Designing a minibinder against an MmcQ-like protein

Target, an MmcQ-like protein: MPDAEDVRRIALSLPDTTEKVAWSMPTFRVAGKMFATLPEDETSIAVRCPKEERDELALAEPEKFWIAGHEAQFAWVRVRLAALEDEGELRDILADSWRQAAPPRLLEAHPRLGLPPEEARSGRSPRP

Starting binder, a helical minibinder of 63 residues: QQEEEEEEEKEEVMVMAESFKAMSLSRLQKLYERIKKQEKHSSKAARLLLKILKELIKEKKKQ

This is the structural model for those sequences.
């Protein structure tokens, strides 16, 4: 079961990712753009997630995903760490968020990072 | 381009503000005063954060 220490280690393992403490809260940033936060109680994280996907996840697995009030207008979701199956699930969530924040040069350098394994068949048809 | 950066800062503030709801009244007040001392000539993001903190402080005092 992943914890806050695993969050920090895995997030910092992603390309060009740094930790910045902003207003007493750790944030994880790729090339300066925030893609994850670790609240003070260390029981959850906030990560980037497209709104439609976020709504589907929160409906399907409310014990794991929820939508916080202030951030509902933005493409973010909260994830309960204790509900994650393993470190691999945490890694997939963080990498997917990283991909949403990463600049084009990093996406070109790491074209498969943060993509589901099922996209291995897609070939080379990147979206604009 | 500056408009996109300002929206990103607003987004960050709003996401971070949700995490502040769990803070005690005392911690919220200390954070508010610290940011307020730095707020002169500050960004729109800092001013937004101060507004949200003031609201959270008001809500905590009602409890």
């Amino acid at each position: 079961m992943p914890d806050a220490e695993d969050v920090r280690r895995i997030a910092l393992s992603l390309p060009d990712t740094t930790e910045k403490v902003a207003w007493s809260m750790p944030t994880f940033r790729v090339a300066g753009k925030m893609f994850a936060t670790l609240p003070e109680d260390e029981t959850s994280i906030a990560v980037r997630c497209p709104k439609e996907e976020r709504d589907e996840l929160a409906l399907a697995e409310p014990e794991k995903f929820w939508i916080a009030g202030h951030e509902a207008q933005f493409a973010w979701v909260r994830v309960r760490l204790a509900a994650l199956e393993d470190e691999g699930e945490l890694r997939d969530i963080l990498a997917d968020s990283w991909r949403q924040a990463a600049p084009p040069r990093l996406l070109e350098a790491h074209p498969r990072l943060g993509l589901p394994p099922e996209e291995a068949r897609s070939g080379r048809s990147p979206r604009p | 381009q500056q408009e996109e950066e300002e929206e990103e800062e607003k987004e960050e503030v709003m996401v971070m503000a949700e995490s502040f709801k769990a803070m005690s009244l005392s911690r919220l007040q200390k954070l508010y005063e610290r940011i307020k001392k730095q707020e002169k000539h500050s960004s729109k993001a800092a001013r937004l954060l101060l507004k949200i903190l003031k609201e959270l402080i008001k809500e905590k005092k009602k409890q």

The site on the target combined strands bearing Met25, Met34, Thr37, Trp76 and Arg78, a loop bearing Trp23, and a helix bearing His70. The binder's first helix lay across it, with Glu11 and Glu12 forming salt bridges to target Arg48 and Arg29, respectively. Its second and third helices both reached target Trp23.

All structures and binding effects described here came from computation rather than experiment. Each design was made from the best one so far, called the reference, and compared with it. Mutations were always in the binder, and residues of the target are marked as such.

1. The first design changed Ser19 to Asn. In the first helix, the serine had rested against target Met25 and Pro39 and hydrogen-bonded to target Arg78. The design was predicted to bind better and became the reference. Asn19 kept those contacts and added a hydrogen bond to target Thr37, while Leu31 came into contact with target Trp23. The longer amide, both a donor and an acceptor, probably bridged partners that the hydroxyl could not.

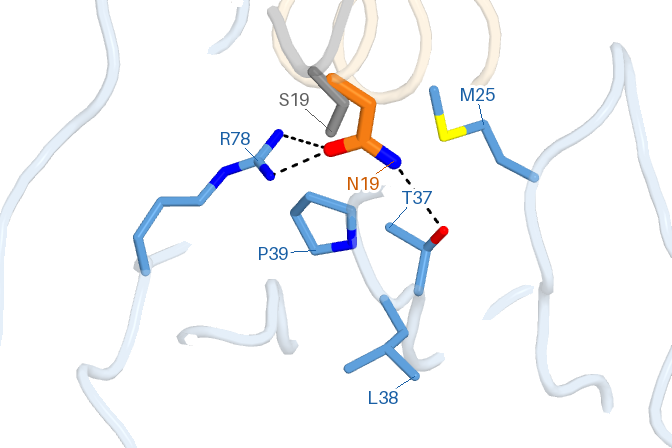
Ser19 to Asn, with the old side chain in gray, the new one in orange, and target residues including Met25, Thr37 and Arg78 in blue. Throughout, dashed lines are the polar contacts of just the one model drawn; the text goes by what most predictions agree on, which may be fewer bonds.

2. The mutation Glu11 to Val replaced a residue that paired with target Arg48, lay against target Phe74 and Trp76, and hydrogen-bonded to that tryptophan. Predicted binding was about the same, so the reference stood. Valine kept the aromatic contacts but neither polar interaction. Nonpolar packing may have made up for the loss.

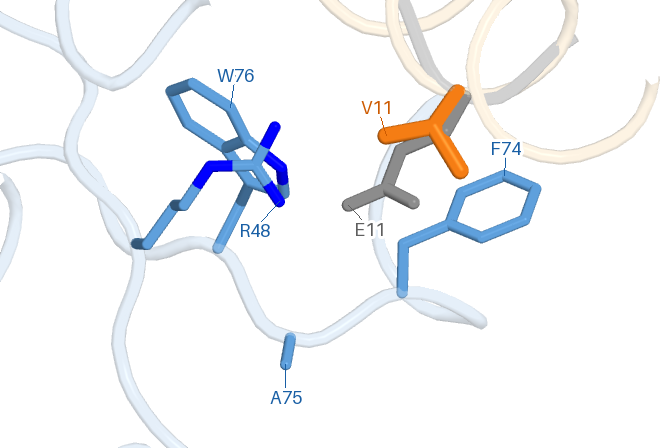
Glu11 to Val beside target Arg48, Phe74 and Trp76.

3. In the second helix, Arg34 to Glu reversed the charge of a side chain that had hydrogen-bonded to target Ser24. The design was predicted to bind about as well as the reference and was not kept. Glu34 found no lasting partner on the target, which suggested that the hydrogen bond had contributed little.

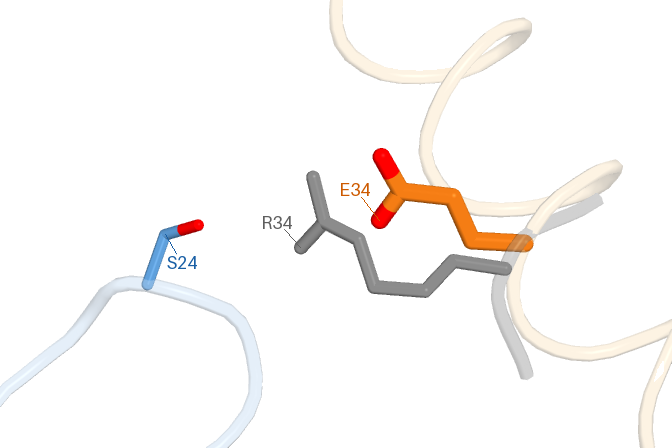
Arg34 to Glu, shown with target Ser24.

4. This design combined Glu11 to Gln, Glu12 to Lys and Ala17 to Phe. The glutamates had paired with target Arg48 and Arg29, and the alanine had touched target His70. It was predicted to bind far worse and was discarded. The binder could not be placed reliably, so its new contacts were unknown. Lysine may have been repelled by target Arg29, or phenylalanine may have crowded target His70, but no mutation could be singled out.

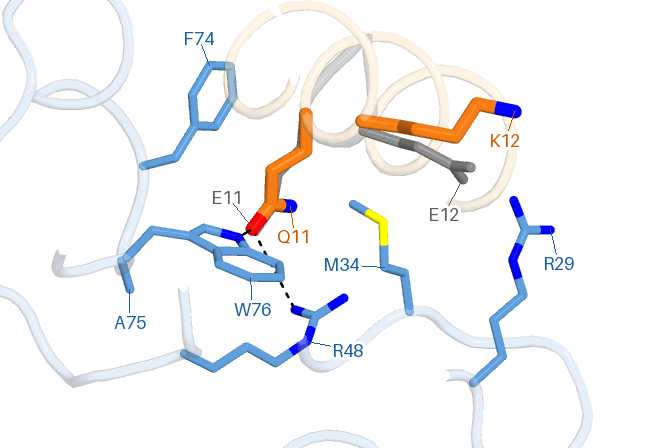
Glu11 to Gln and Glu12 to Lys, with target Arg29, Met34, Arg48 and Trp76.

5. Next came Met16 to Leu, where methionine had lain among target Trp23, Met25, Thr27 and Thr37. Predicted binding hardly moved, and methionine stayed. Leucine lost target Met25 and picked up target Met34, apparently an even exchange of hydrophobic contacts.

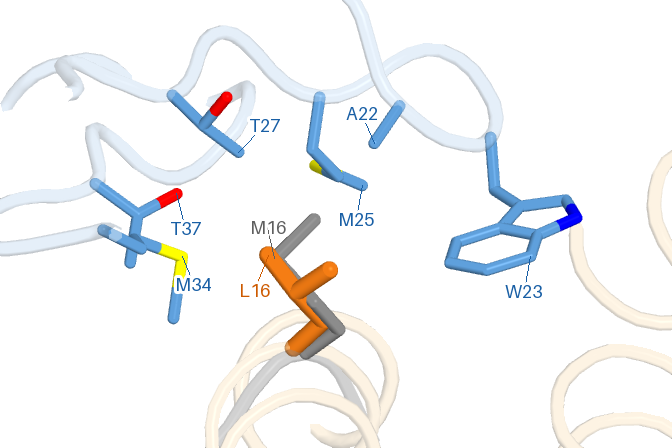
Met16 to Leu among target Trp23, Met25, Thr27, Met34 and Thr37.

6. Phe20 to Trp was paired with Leu49 to Ala in the third helix. Both old residues had touched target Trp23, and Phe20 also met target Met25. The pair was predicted to bind better, and both mutations were carried forward. Trp20 kept the packing and hydrogen-bonded to the backbone of target Trp23, which Ala49 still touched. Glu9 and Val13 also gained contact with that tryptophan, and Arg27 hydrogen-bonded to target Ser24. The indole offered a donor that phenylalanine lacks, and alanine may have made room, although their effects were not separated.

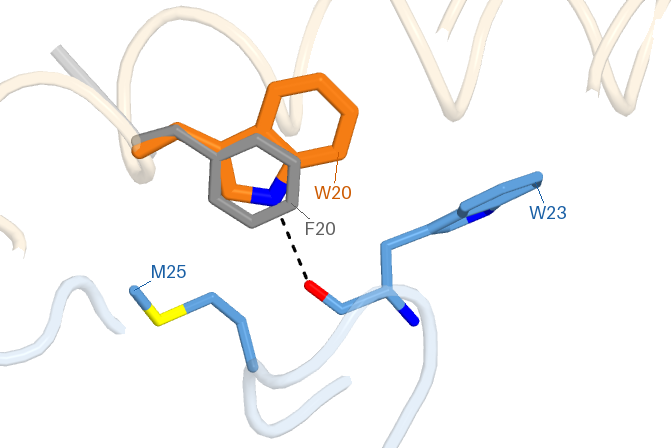
Phe20 to Trp beside target Trp23 and Met25.

7. Met14 to Tyr, Ala22 to Leu and Leu31 to Phe were made together. Met14 had lain against target His70 and Phe74, Ala22 had grazed target Glu40, and Leu31 had met target Trp23 and Ser24. Predicted binding was better, making this the new reference. Tyr14 touched target Phe74, Leu22 reached target Asp41, and Phe31 kept its predecessor's partners, while Arg27 lost its hydrogen bond to target Ser24. The larger side chains plausibly filled out the interface, but the gain belonged to the set as a whole.

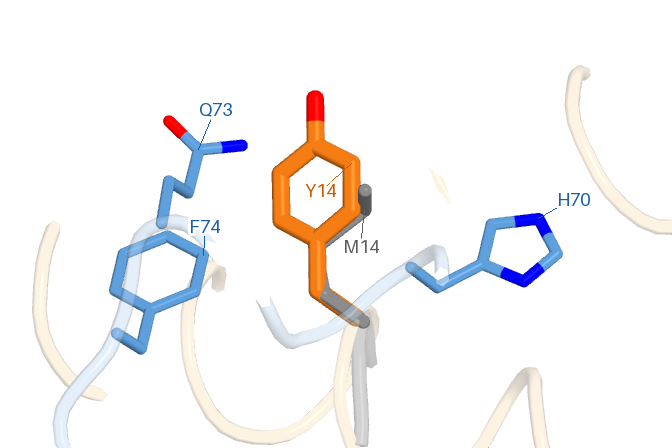
Met14 to Tyr near target His70, Gln73 and Phe74.

8. Ala49 to Trp enlarged a side chain that sat against target Trp23. The design was predicted to bind far worse, so alanine remained. Trp49 still touched target Trp23, but Val13 and Met16 no longer did, and Trp20 lost its hydrogen bond to that residue's backbone. A new contact between Glu11 and target Trp76 did not compensate. The bulky ring probably disrupted the fit around target Trp23.

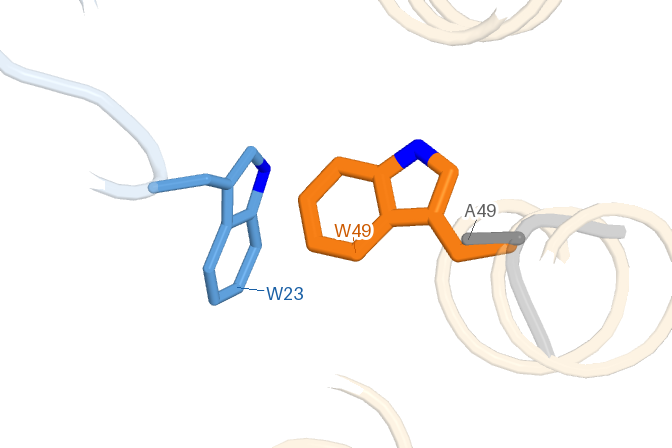
Ala49 to Trp beside target Trp23.

9. Here Val15 to Tyr accompanied Ala49 to Trp. Val15 had nestled against target Met34 and Trp76, with a backbone hydrogen bond to target Arg78, and Ala49 had touched target Trp23. Far worse binding was predicted, and neither mutation was kept. No dependable model of the complex emerged. Because Trp49 alone had caused a large drop, the design said little about tyrosine at position 15.

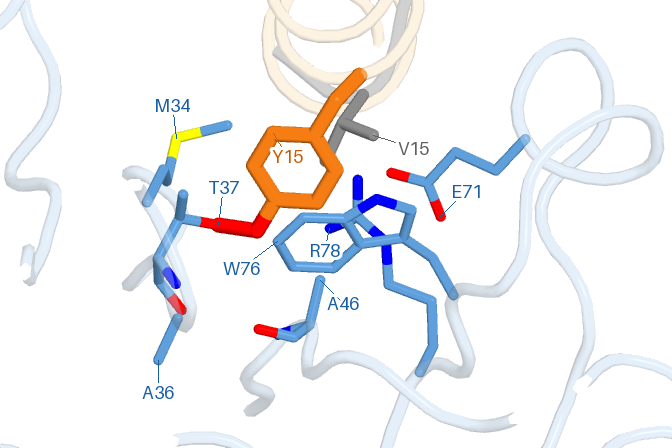
Val15 to Tyr, with target Met34, Trp76 and Arg78.

10. Val13 to Ile and Asn19 to Gln each added one carbon. Val13 had touched target Trp23, and Asn19 had hydrogen-bonded to target Thr37 and Arg78. The design was predicted to bind worse and was set aside. Both new residues kept those interactions, while Glu18 lost a hydrogen bond to the backbone of target Gly69 and some packing was gained elsewhere. The extra bulk may have shifted the helix, but the contacts did not clearly explain the result.

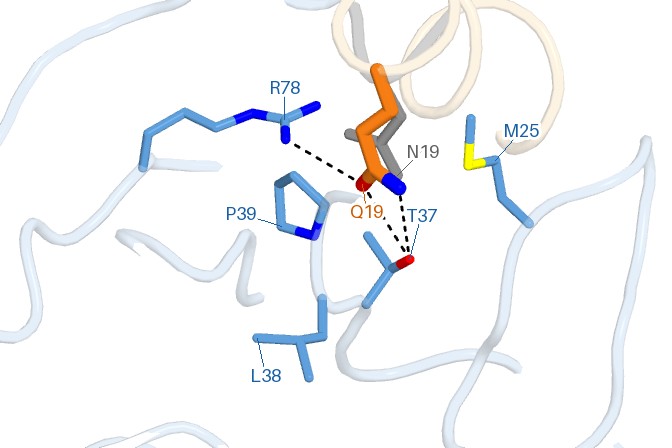
Asn19 to Gln among target Met25, Thr37, Pro39 and Arg78.

11. In the third helix, Ala46 to Gly removed the methyl group of a residue that only brushed target Trp23. Predicted binding was essentially unchanged, as was the reference. Glycine made similarly faint contact, so the methyl group seemed to matter little.

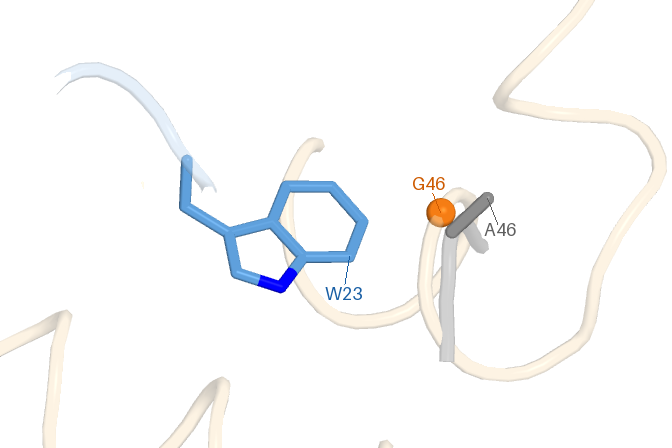
Ala46 to Gly near target Trp23.

12. This design carried Glu8 to Leu, Glu18 to Arg and Ala49 to His. Glu8 had paired with target Arg48, and Ala49 had touched target Trp23. Glu18 had lain against target Ala68 and Arg78, hydrogen-bonding to the backbone of target Gly69 and His70 and to that histidine's side chain. The design was predicted to bind far worse and was dropped. Its placement was too uncertain for contacts to be read. Arginine cannot replace a carboxylate as a hydrogen-bond acceptor, but removing the salt bridge or enlarging position 49 could also have been responsible.

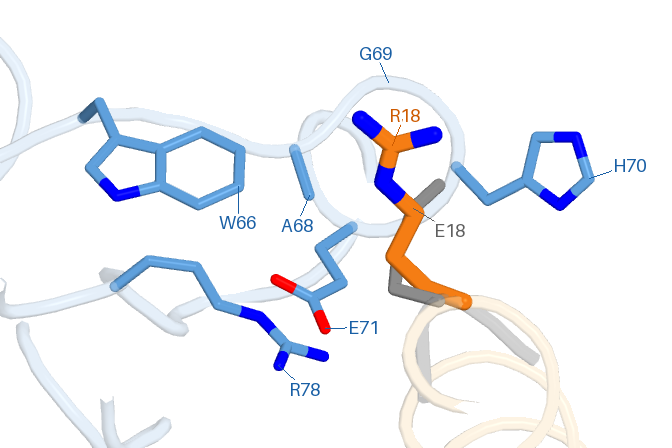
Glu18 to Arg, with target Ala68, Gly69, His70 and Arg78.

13. Arg27 to Lys altered the second-helix residue that formed a salt bridge with target Glu40. The design was predicted to bind much like the reference, which kept its arginine. Lysine preserved the bridge, although Leu22 lost touch with target Asp41. Either positive side chain appeared to serve.

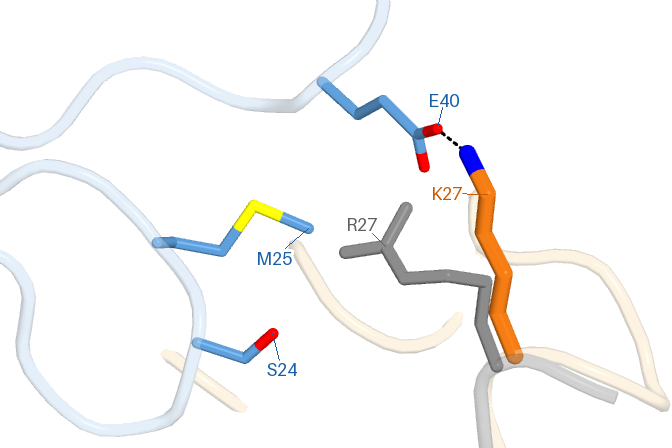
Arg27 to Lys near target Ser24, Met25 and Glu40.

14. Trp20 to Ile was combined with Arg27 to Asn. Trp20 had leaned on target Trp23 and hydrogen-bonded to its backbone, while Arg27 had paired with target Glu40. Predicted binding was far worse, and the reference held. Ile20 touched target Trp23 and Met25 but had no side-chain donor, and Asn27 made no persistent contact. Phe31 and Ile35 also parted from target Ser24 and Trp23, respectively. Loss of the indole was a likely cause, though it was not tested alone.

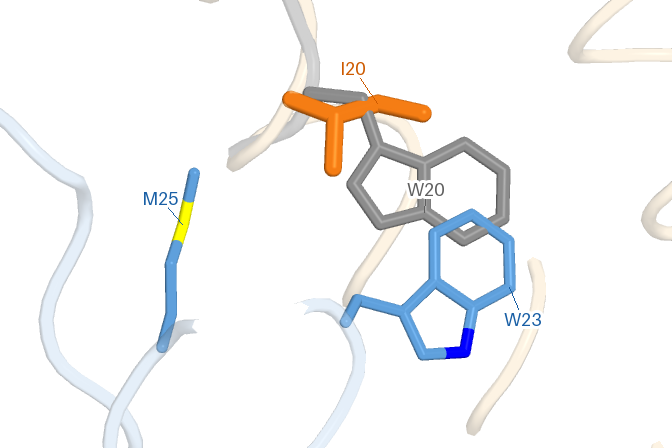
Trp20 to Ile beside target Trp23 and Met25.

15. The next pair was Glu12 to Arg and Ala49 to Leu. Glu12 had formed a salt bridge with target Arg29 and touched target Met34, and Ala49 had met target Trp23. The design was predicted to bind far worse and was not adopted. Arg12 put a positive charge close to target Arg29. Leu49 touched target Trp23, but Ile35 no longer did. Repulsion was a plausible cause, and leucine, although present at the start, may have been crowded now that positions 20 and 31 were larger.

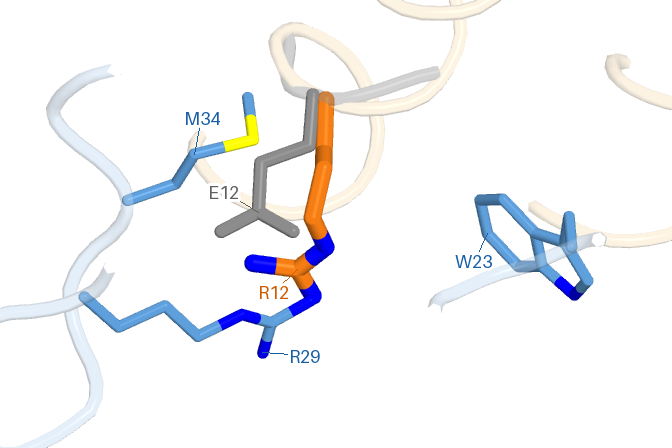
Glu12 to Arg, with target Trp23, Arg29 and Met34.

16. Arg27 to Phe put an aromatic ring in place of the charged partner of target Glu40. No clear change in binding was predicted, and arginine stayed. Phe27 lay against target Ser24 and Met25. Elsewhere, Trp20 met target Met25, Met23 met target Glu40, and Arg34 hydrogen-bonded to target Ser24. These contacts may have offset the missing salt bridge.

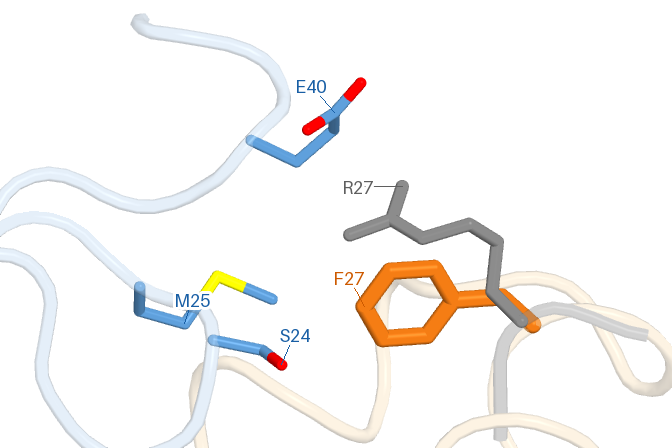
Arg27 to Phe near target Ser24, Met25 and Glu40.

17. Glu11 to Pro came with Ala46 to Val. Glu11 had paired with target Arg48, touched target Phe74 and hydrogen-bonded to target Trp76, while Ala46 had skimmed target Trp23. This design was predicted to bind far worse and was discarded. Pro11 retained only target Phe74, and Val46 pressed against target Trp23. Since valine at position 11 had shed the same polar interactions without clear cost, the likelier causes were proline distorting the helix or Val46 crowding target Trp23.

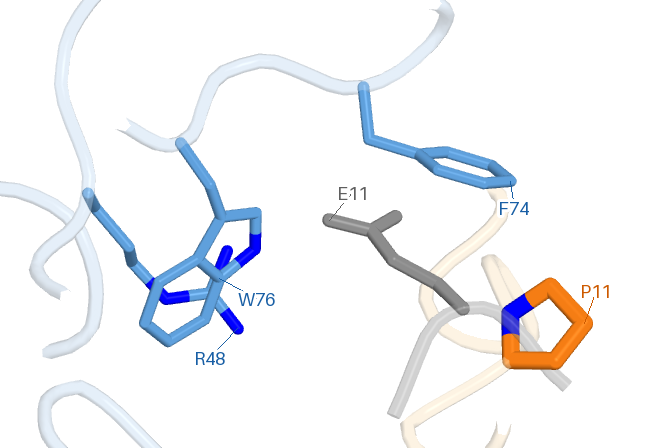
Glu11 to Pro beside target Arg48, Phe74 and Trp76.

18. Met16 to Leu was tried again, now in a reference whose methionine touched target Trp23, Met25, Thr27, Met34 and Thr37. The design was predicted to bind better and became the reference. Leucine kept all those partners and added target Ala22. Trp20 gained contact with target Met25, while Glu18 lost its hydrogen bond to target Gly69. The same mutation had been neutral in design 5, so the mutations adopted since then had probably adjusted the fit in favor of the branched side chain.

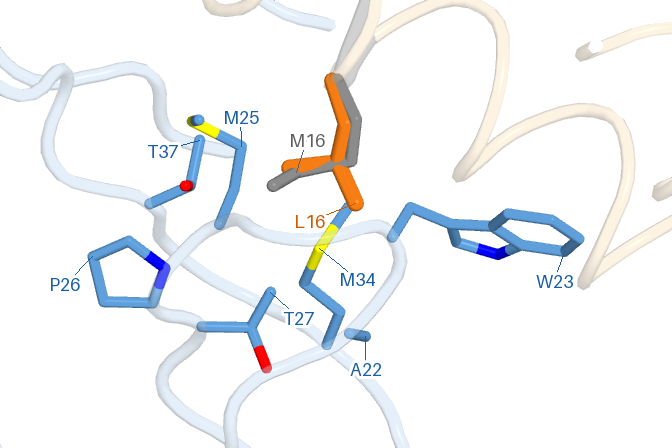
Met16 to Leu among target Ala22, Trp23, Met25, Thr27, Met34 and Thr37.

Design 18 was the best overall: QQEEEEEEEKEEVYVLAENWKLMSLSRLQKFYERIKKQEKHSSKAARLALKILKELIKEKKKQ

It carried Met14 to Tyr, Met16 to Leu, Ser19 to Asn, Phe20 to Trp, Ala22 to Leu, Leu31 to Phe and Leu49 to Ala. It was predicted to bind far better than the starting binder, and its interface was modelled with confidence.

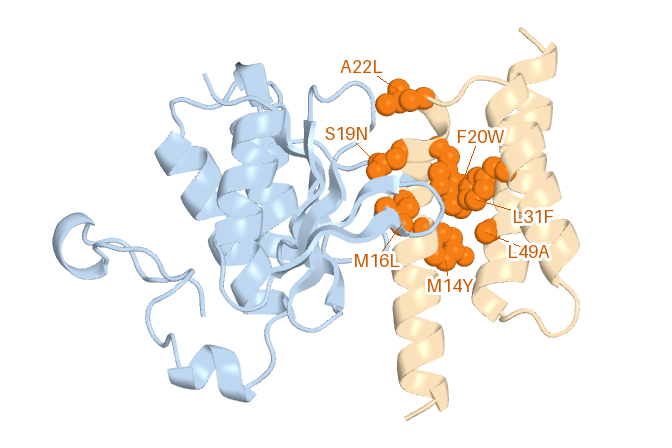
The final complex, with the target in pale blue, the binder in pale orange, and side chains that differ from the start as orange spheres.

The predictions favored a binder that enclosed target Trp23 without crowding it. Tryptophan at position 20 supplied both packing and a hydrogen bond to the target backbone, supported by hydrophobic Val13, Phe31 and Ile35 and by small residues at positions 46 and 49. Over the target's strands, they favored leucine at position 16, once the other mutations were in place, and asparagine at position 19 to link target Thr37 and Arg78. Val15 covered target Met34 and Trp76, while Tyr14 and Leu22, favored only as a group with Phe31, extended the packing.

The favored designs also kept acidic side chains along the first helix, notably Glu12 facing target Arg29 and Glu18 hydrogen-bonding to target His70, although neither was mutated alone. Positions 11, 27 and 34 each tolerated the loss of a polar interaction. The clearest thing to avoid was tryptophan at position 49. Positive charge at 12 or 18, proline at 11, isoleucine at 20 and longer side chains at 13 and 19 were also disfavored by the predictions, with the caution that each appeared only in designs with more than one mutation.